Designing a minibinder against a RimJ/RimL family acetyltransferase

A histidine stands out from one helix of this RimJ/RimL family N-acetyltransferase from Actinomycetota. Surrounded by small alanines and acidic side chains, its ring offers a binder both a packing surface and a hydrogen-bond partner.

The target sequence: MSEALHAEPSPELAGSAGDRSRLRAWRDSDRAPFAAMNANPEVMRFFPSLRSRAESDAFVDHIVAQHRADGWGLWAVEVEGRFAGYVGLARATFAAPFTPAVEIGWRLDAWAWGRGAASAAARRVLDAAPGFGIDEVLSFTAALNLPSIAVMERIGMVRDPAGDFEHPNVADGHPLRPHVLYRWRPREGRV

The starting 64-residue minibinder: MEGLTRQEKTEAIARIASEAIREAADLLADPSTSPEERREARRTFDRASQIIDAIMPPKPPEEL

The predicted pose of the binder on its target:
């Protein structure tokens, strides 16, 4: 096994062997399977384009740097002991009325879909957010992405209809440009 | 960057941004970094992050 590229998540955030998914630190050995995901049209069907190995590796470098700088980020996901993608927190810094903000996001390989893996991990990530000093988490996706919207609702996020926006990194006129916004805050007594 | 394809230019930009973000993260993680250096490192980090985010698509909408 290659060496972890940043600090491991707490045992509570990481989960256990019996959980539908486990979160861990990224490893260099994750780069190849992650790049394969980012070149897979099925995985990327709600994204405007596929990504090269170099672009995928730059994204991993960004993830690792976020963890090293702030102690949180997008964590590597294992399903049945196999790297399956990521779930975690990222900064949203593009121009919008609600940015800068912290978002929750996920991307799993197709073989790992339909198992509740991302929902289970995302719930642990939300529960951990106050410990990182994060008191509000956003999620946003293309309005056409009903499966991801269903996940957002299932993990307890609430639609903000006033936050509907056109994502500036998606080309004008592209069907994926209209986005919806969901918000989450810790409930009283959970902190 | 002259004479490079669009793909080659994007990959070169990604590598440059990756180096900058790694260097900025090292400064941010170092407790001895002065407040002034830390502010500059954060600006560099954020700028490099925006470049990398522009290369990667928005958060995936896929069911999980």
């Amino acid at each position: 096994m290659s060496e972890a590229l940043h600090a491991e998540p707490s045992p509570e955030l990481a989960g256990s062997a019996g959980d539908r998914s486990r979160l861990r630190a990224w490893r260099d050995s994750d780069r190849a399977p992650f790049a394969a995901m980012n070149a897979n049209p099925e995985v990327m069907r709600f994204f405007p384009s596929l990504r090269s190995r170099a672009e995928s590796d730059a994204f991993v470098d960004h993830i690792v740097a976020q963890h090293r700088a702030d102690g949180w980020g997008l964590w590597a996901v294992e399903v049945e002991g196999r790297f399956a993608g990521y779930v975690g927190l990222a900064r949203a810094t593009f121009a919008a009325p609600f940015t800068p903000a912290v978002e929750i996001g996920w991307r799993l390989d197709a073989w790992a879909w339909g198992r509740g893996a991302a929902s289970a991990a995302a719930r642990r990530v939300l529960d951990a957010a106050p410990g990182f000093g994060i008191d509000e988490v956003l999620s946003f996706t293309a309005a056409l992405n009903l499966p991801s919207i269903a996940v957002m609702e299932r993990i307890g996020m609430v639609r903000d209809p006033a936050g509907d926006f056109e994502h500036p990194n998606v080309a004008d006129g592209h069907p994926l440009r209209p986005h919806v916004l969901y918000r989450w805050r810790p409930r009283e007594g959970r902190v | 960057m002259e004479g490079l394809t669009r793909q080659e230019k994007t990959e070169a930009i990604a590598r440059i941004a990756s180096e900058a973000i790694r260097e900025a993260a090292d400064l941010l993680a170092d407790p001895s970094t002065s407040p002034e250096e830390r502010r500059e490192a954060r600006r560099t980090f954020d700028r490099a992050s925006q470049i990398i985010d522009a290369i990667m698509p928005p958060k995936p909408p896929e069911e999980l």

Every structure and effect described here is computed rather than measured. The binder lays two helices around that histidine, target His62, and trails a proline-rich tail past target Phe47. Each design makes replacements in the parent sequence, meaning the best binder so far.

Leu28Met/Met56Tyr gives a predicted loss. In the parent sequence, binder Leu28 rests on target Ala69, and binder Met56 lies against target Arg51 and Phe59. The variant cannot be placed reliably on the target, so its contacts cannot tell us which replacement is responsible.

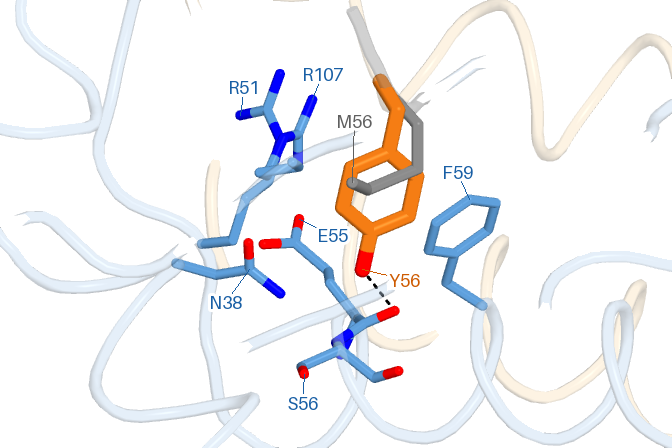
Met56Tyr, with the old side chain gray, the new one orange and target residues, including Arg51 and Phe59, blue. Dashes in these pictures mark polar contacts in a single prediction; the text goes by what most predictions agree on, which may be fewer bonds.

With Ser18Pro/Phe45Tyr, predicted affinity falls. Binder Ser18 normally hydrogen-bonds to target Asp61, while binder Phe45 covers target Ala65, Gln66 and Ala69. No dependable binding mode emerges, but proline lacks serine's hydroxyl and tends to disrupt helices, making it a plausible contributor.

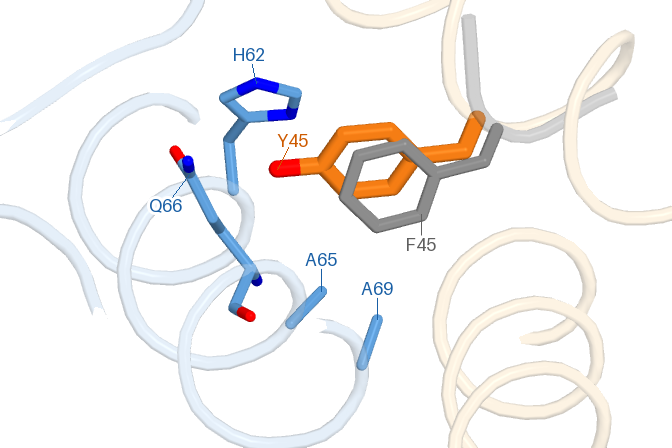
Phe45Tyr beside target His62, Ala65, Gln66 and Ala69.

Arg42Leu/Pro60Asp brings a predicted loss. Leucine cannot keep binder Arg42's salt bridge to target Asp70, and aspartate puts a charge where binder Pro60 meets target Phe47, Trp106 and Arg107. Either could hurt, though the modelled complex is too uncertain to say.

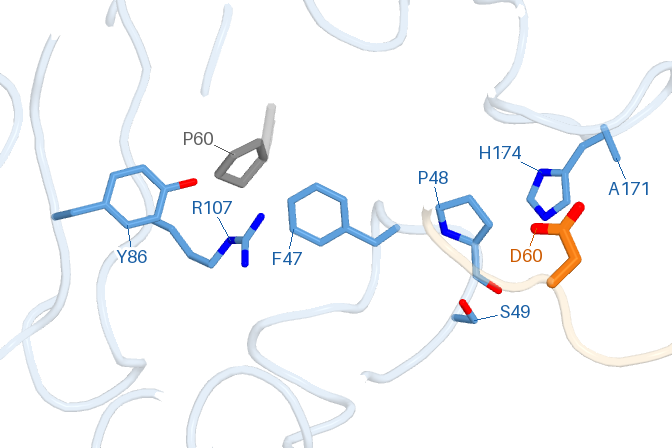
Pro60Asp, overlaid on the parent's pose, near target Phe47 and Arg107.

Arg15Asn/Glu63Leu leaves predicted affinity about level. Both original binder residues only graze the target. The new leucine reaches target Trp113, but binder Pro61 loses its backbone hydrogen bonds to target Asn145 and Ser148, perhaps cancelling any benefit. The starting binder remains the parent sequence.

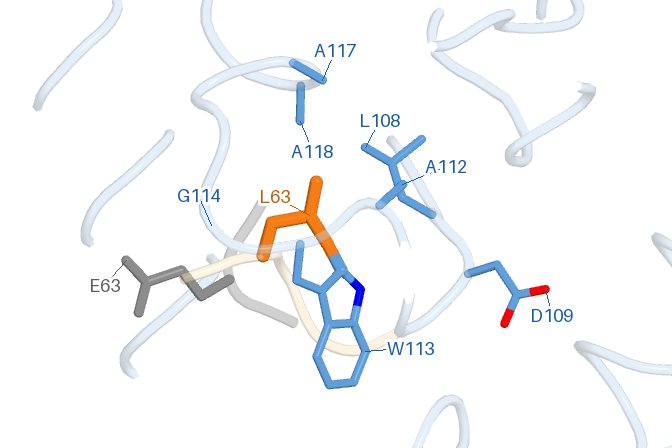
Glu63Leu near target Ala112, Trp113 and Gly114.

Ala14Leu/Pro58Gly produces a large predicted gain. Binder Ala14 hardly reaches the target helix, whereas leucine settles against its Glu55 and Ala58. In the tail, glycine gives up proline's packing against target His167 and Val170. A better-filled gap, a more flexible tail or both could explain the result, and both replacements are carried forward.

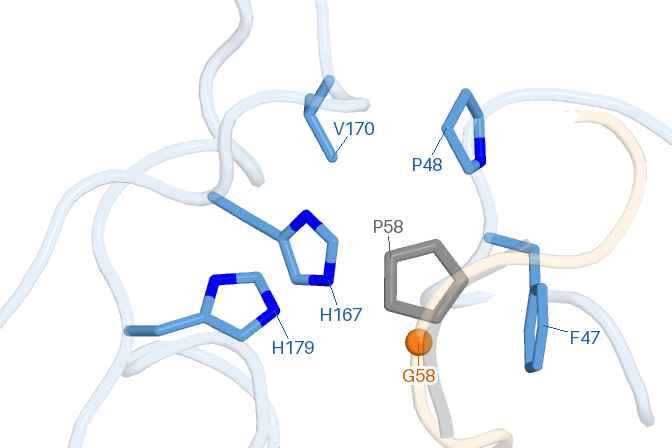
Pro58Gly near target Phe47, His167 and Val170.

For Ile21Val/Met56Asp, predicted affinity falls sharply. The shorter valine keeps target Ala65 but no longer reaches His62. Aspartate forms a salt bridge with target Arg51, yet gives up methionine's packing against that residue and Phe59. The new charge pair seems a poor exchange for the nonpolar contact lost at the two sites.

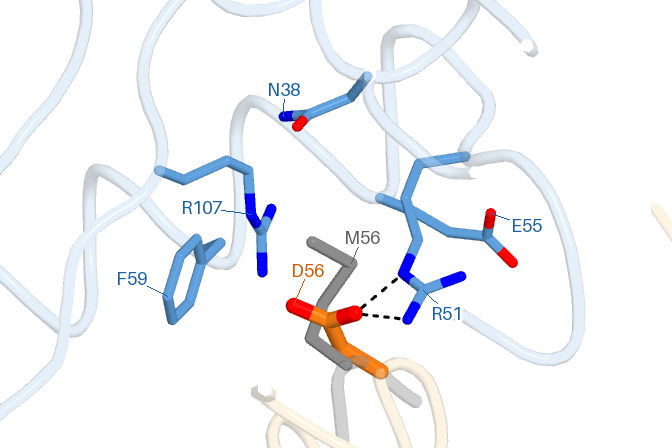
Met56Asp among target Arg51, Phe59 and Arg107.

Leu14Ile/Lys59Met comes out as a predicted loss. Isoleucine, which branches closer to the backbone than leucine, only brushes target Glu55 and Ala58, and nearby binder Ser18 loses its hydrogen bond to target Asp61. Methionine finds target Gly105 where the parent's lysine makes only glancing contacts, but this apparently cannot offset a looser first helix.

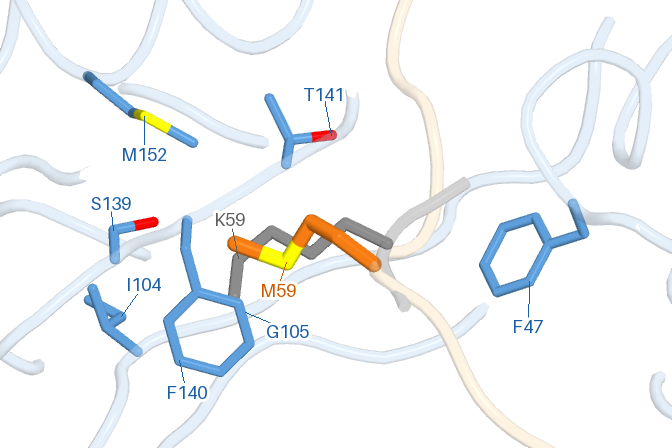
Lys59Met near target Phe47, Gly105 and Phe140.

Ala54Asn/Pro60Phe makes little predicted difference. Binder position 54 has no firm contact as either residue. Phenylalanine keeps proline's contact with target Phe47 but loses Trp106, along with backbone hydrogen bonds to target Asn145 and Ser148, suggesting that these tail contacts count for little. Neither replacement is kept.

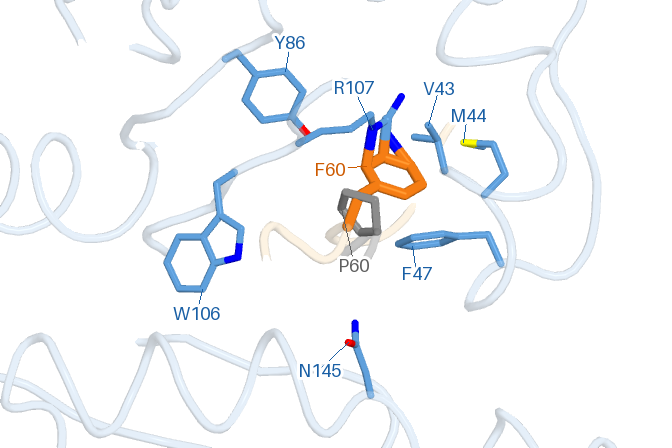
Pro60Phe near target Phe47, Trp106 and Asn145.

With Asp53Gln/Ile55Tyr, predicted affinity rises, and this becomes the parent sequence. Glutamine lies against target His62 instead of hydrogen-bonding to it as aspartate does. Tyrosine preserves isoleucine's backbone hydrogen bond to target Arg51 and its contact with Glu55. The altered interaction points toward glutamine, although the pairing leaves the credit unsettled.

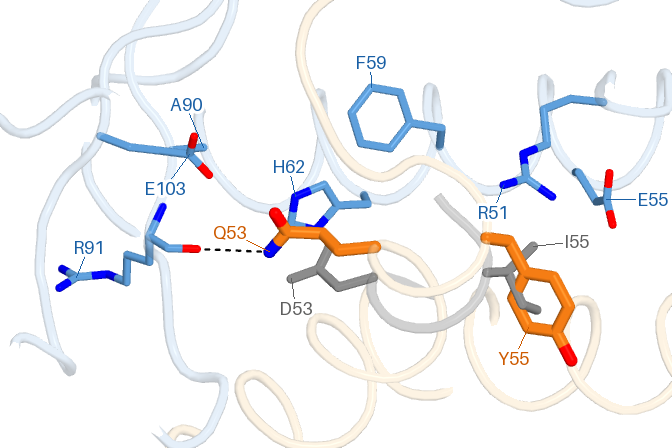
Asp53Gln and Ile55Tyr beside target Arg51, Glu55 and His62.

Arg42Asp/Gln53Asp results in a large predicted loss. Binder position 53 returns to hydrogen-bonding with target His62, while binder position 42 loses its salt bridge to target Asp70 and finds no stable partner. Adding negative charge opposite an already acidic helix probably contributes.

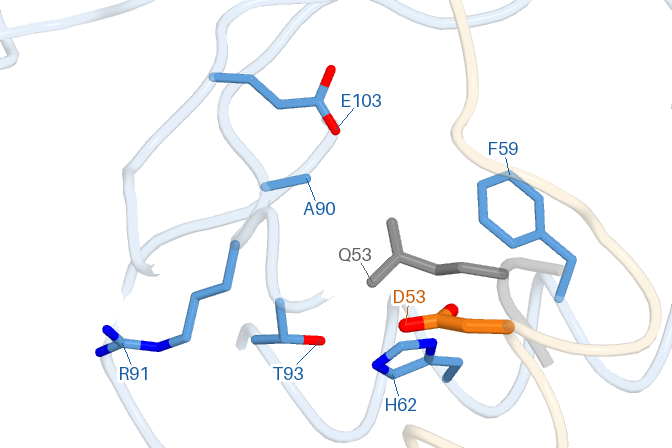
Gln53Asp near target Phe59, His62 and Arg91.

Pro57Met, made alone, yields a predicted gain and is kept. Proline touches target Phe47 and Arg51. Methionine stays on Phe47 and trades the arginine for the target loop bearing His167 and Asn169. Its longer, flexible side chain seems well suited to spanning these two loops.

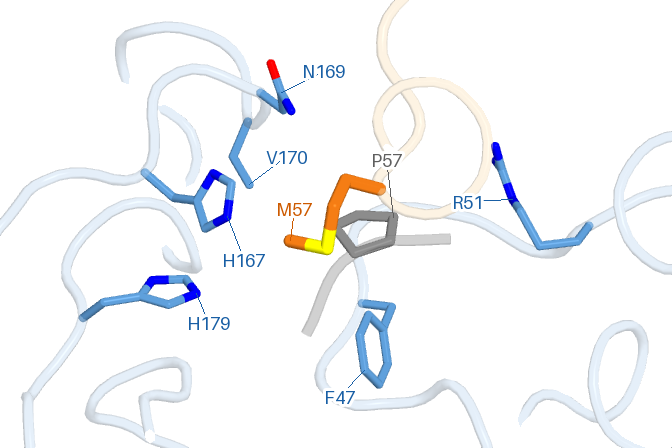
Pro57Met among target Phe47, Arg51, His167 and Asn169.

After Glu11Phe/Phe45Val, predicted affinity falls steeply, and the binder has no trustworthy placement. In the parent sequence, binder Glu11 sits against target Ala54. A bulky ring may fit poorly there, and valine may be too short to cover target Ala65, Gln66 and Ala69 as binder Phe45 does.

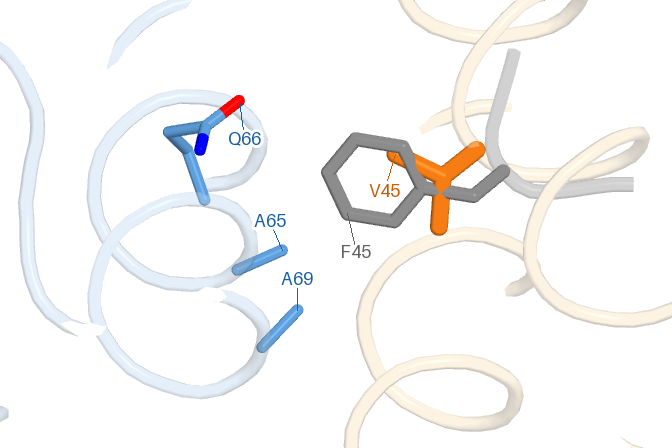
Phe45Val, overlaid on the parent's pose, facing target Ala65, Gln66 and Ala69.

Ala25Leu/Gln50Tyr gives a large predicted loss. Leucine extends alanine's contact with target Ala65 to Arg68 and Ala69. Tyrosine leans on target Thr93 and Phe94 but loses glutamine's hydrogen bond to the Thr93 backbone. The binder shifts, pulling its Leu14 off target Ala58 and its Ser18 off target Asp61, so the added bulk appears to displace contacts elsewhere.

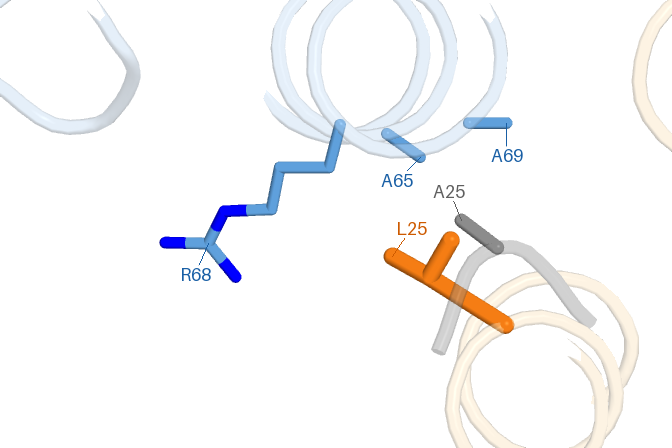
Ala25Leu facing target Ala65, Arg68 and Ala69.

With Gln53Ser/Met56Phe, predicted affinity holds roughly steady. Phenylalanine retains methionine's contacts with target Arg51 and Phe59 and reaches Phe34, Asn38, Ser56 and Arg107, while serine nearly lets go of target His62. A benefit at one position may mask a cost at the other. The parent sequence stays as it is.

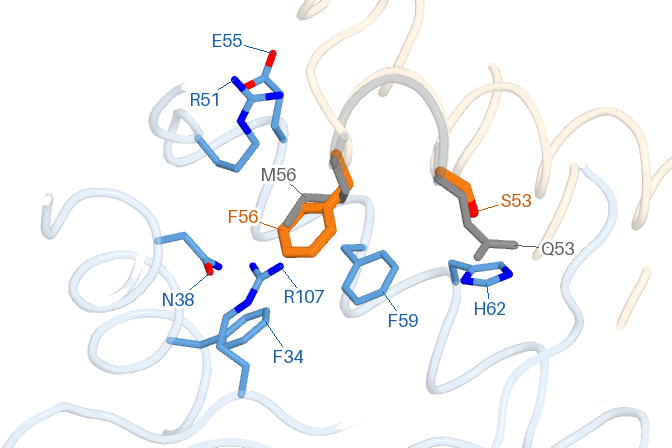
Gln53Ser and Met56Phe near target Phe34, Phe59, His62 and Arg107.

Tyr55Ile/Met56Tyr delivers a predicted gain and is carried forward. The restored isoleucine keeps the backbone hydrogen bond to target Arg51 and rests on Glu55. Binder Tyr56 nestles among target Phe47, Arg51 and Phe59 and, unlike methionine, hydrogen-bonds to target Asn38 and Arg107. A ring with a polar tip plausibly suits this mixed pocket. The earlier predicted loss with Leu28Met/Met56Tyr may therefore reflect Leu28Met or the different parent sequence, though tyrosine is never tested alone.

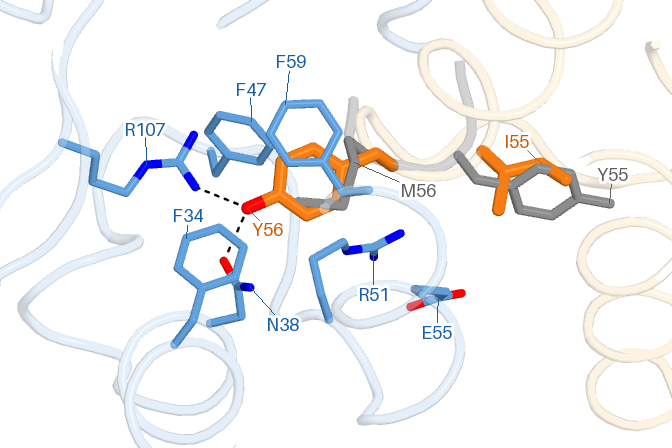
Tyr55Ile and Met56Tyr among target Asn38, Arg51, Phe59 and Arg107.

This last design ranks highest in the series, with a large predicted gain over the start. It carries Ala14Leu/Asp53Gln/Met56Tyr/Pro57Met/Pro58Gly.

Its sequence: MEGLTRQEKTEAILRIASEAIREAADLLADPSTSPEERREARRTFDRASQIIQAIYMGKPPEEL

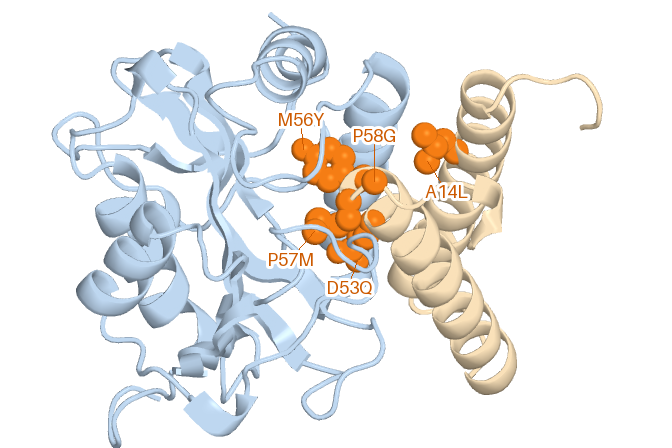
The whole complex, with the target pale blue, the binder pale orange and side chains that differ from the start as orange spheres.

Against this target, the predictions favor closely fitted nonpolar side chains along the His62 helix. Binder Leu14 covers target Glu55 and Ala58, binder Ile21 and Ile52 meet the histidine, and binder Ala25, Leu28 and Phe45 cover the patch around target Ala65 and Ala69. Polar partners complete this face, with binder Ser18 at target Asp61, binder Arg42 at target Asp70 and binder Gln53 against the histidine. Where the binder's second helix ends, they favor tyrosine at 56 for packing and hydrogen bonds, methionine at 57 for reach, and glycine at 58. Of these preferences, only the methionine rests on a lone replacement.

The predictions also suggest what to avoid in the binder, always on the evidence of paired replacements: isoleucine at 14, proline at 18, shorter side chains at 21 and 45, extra bulk at 25 and 50, loss of the positive charge at 42, and aspartate at 56. Changes near the tip of the tail bring no predicted gain, so the fit of the two helices deserves attention first.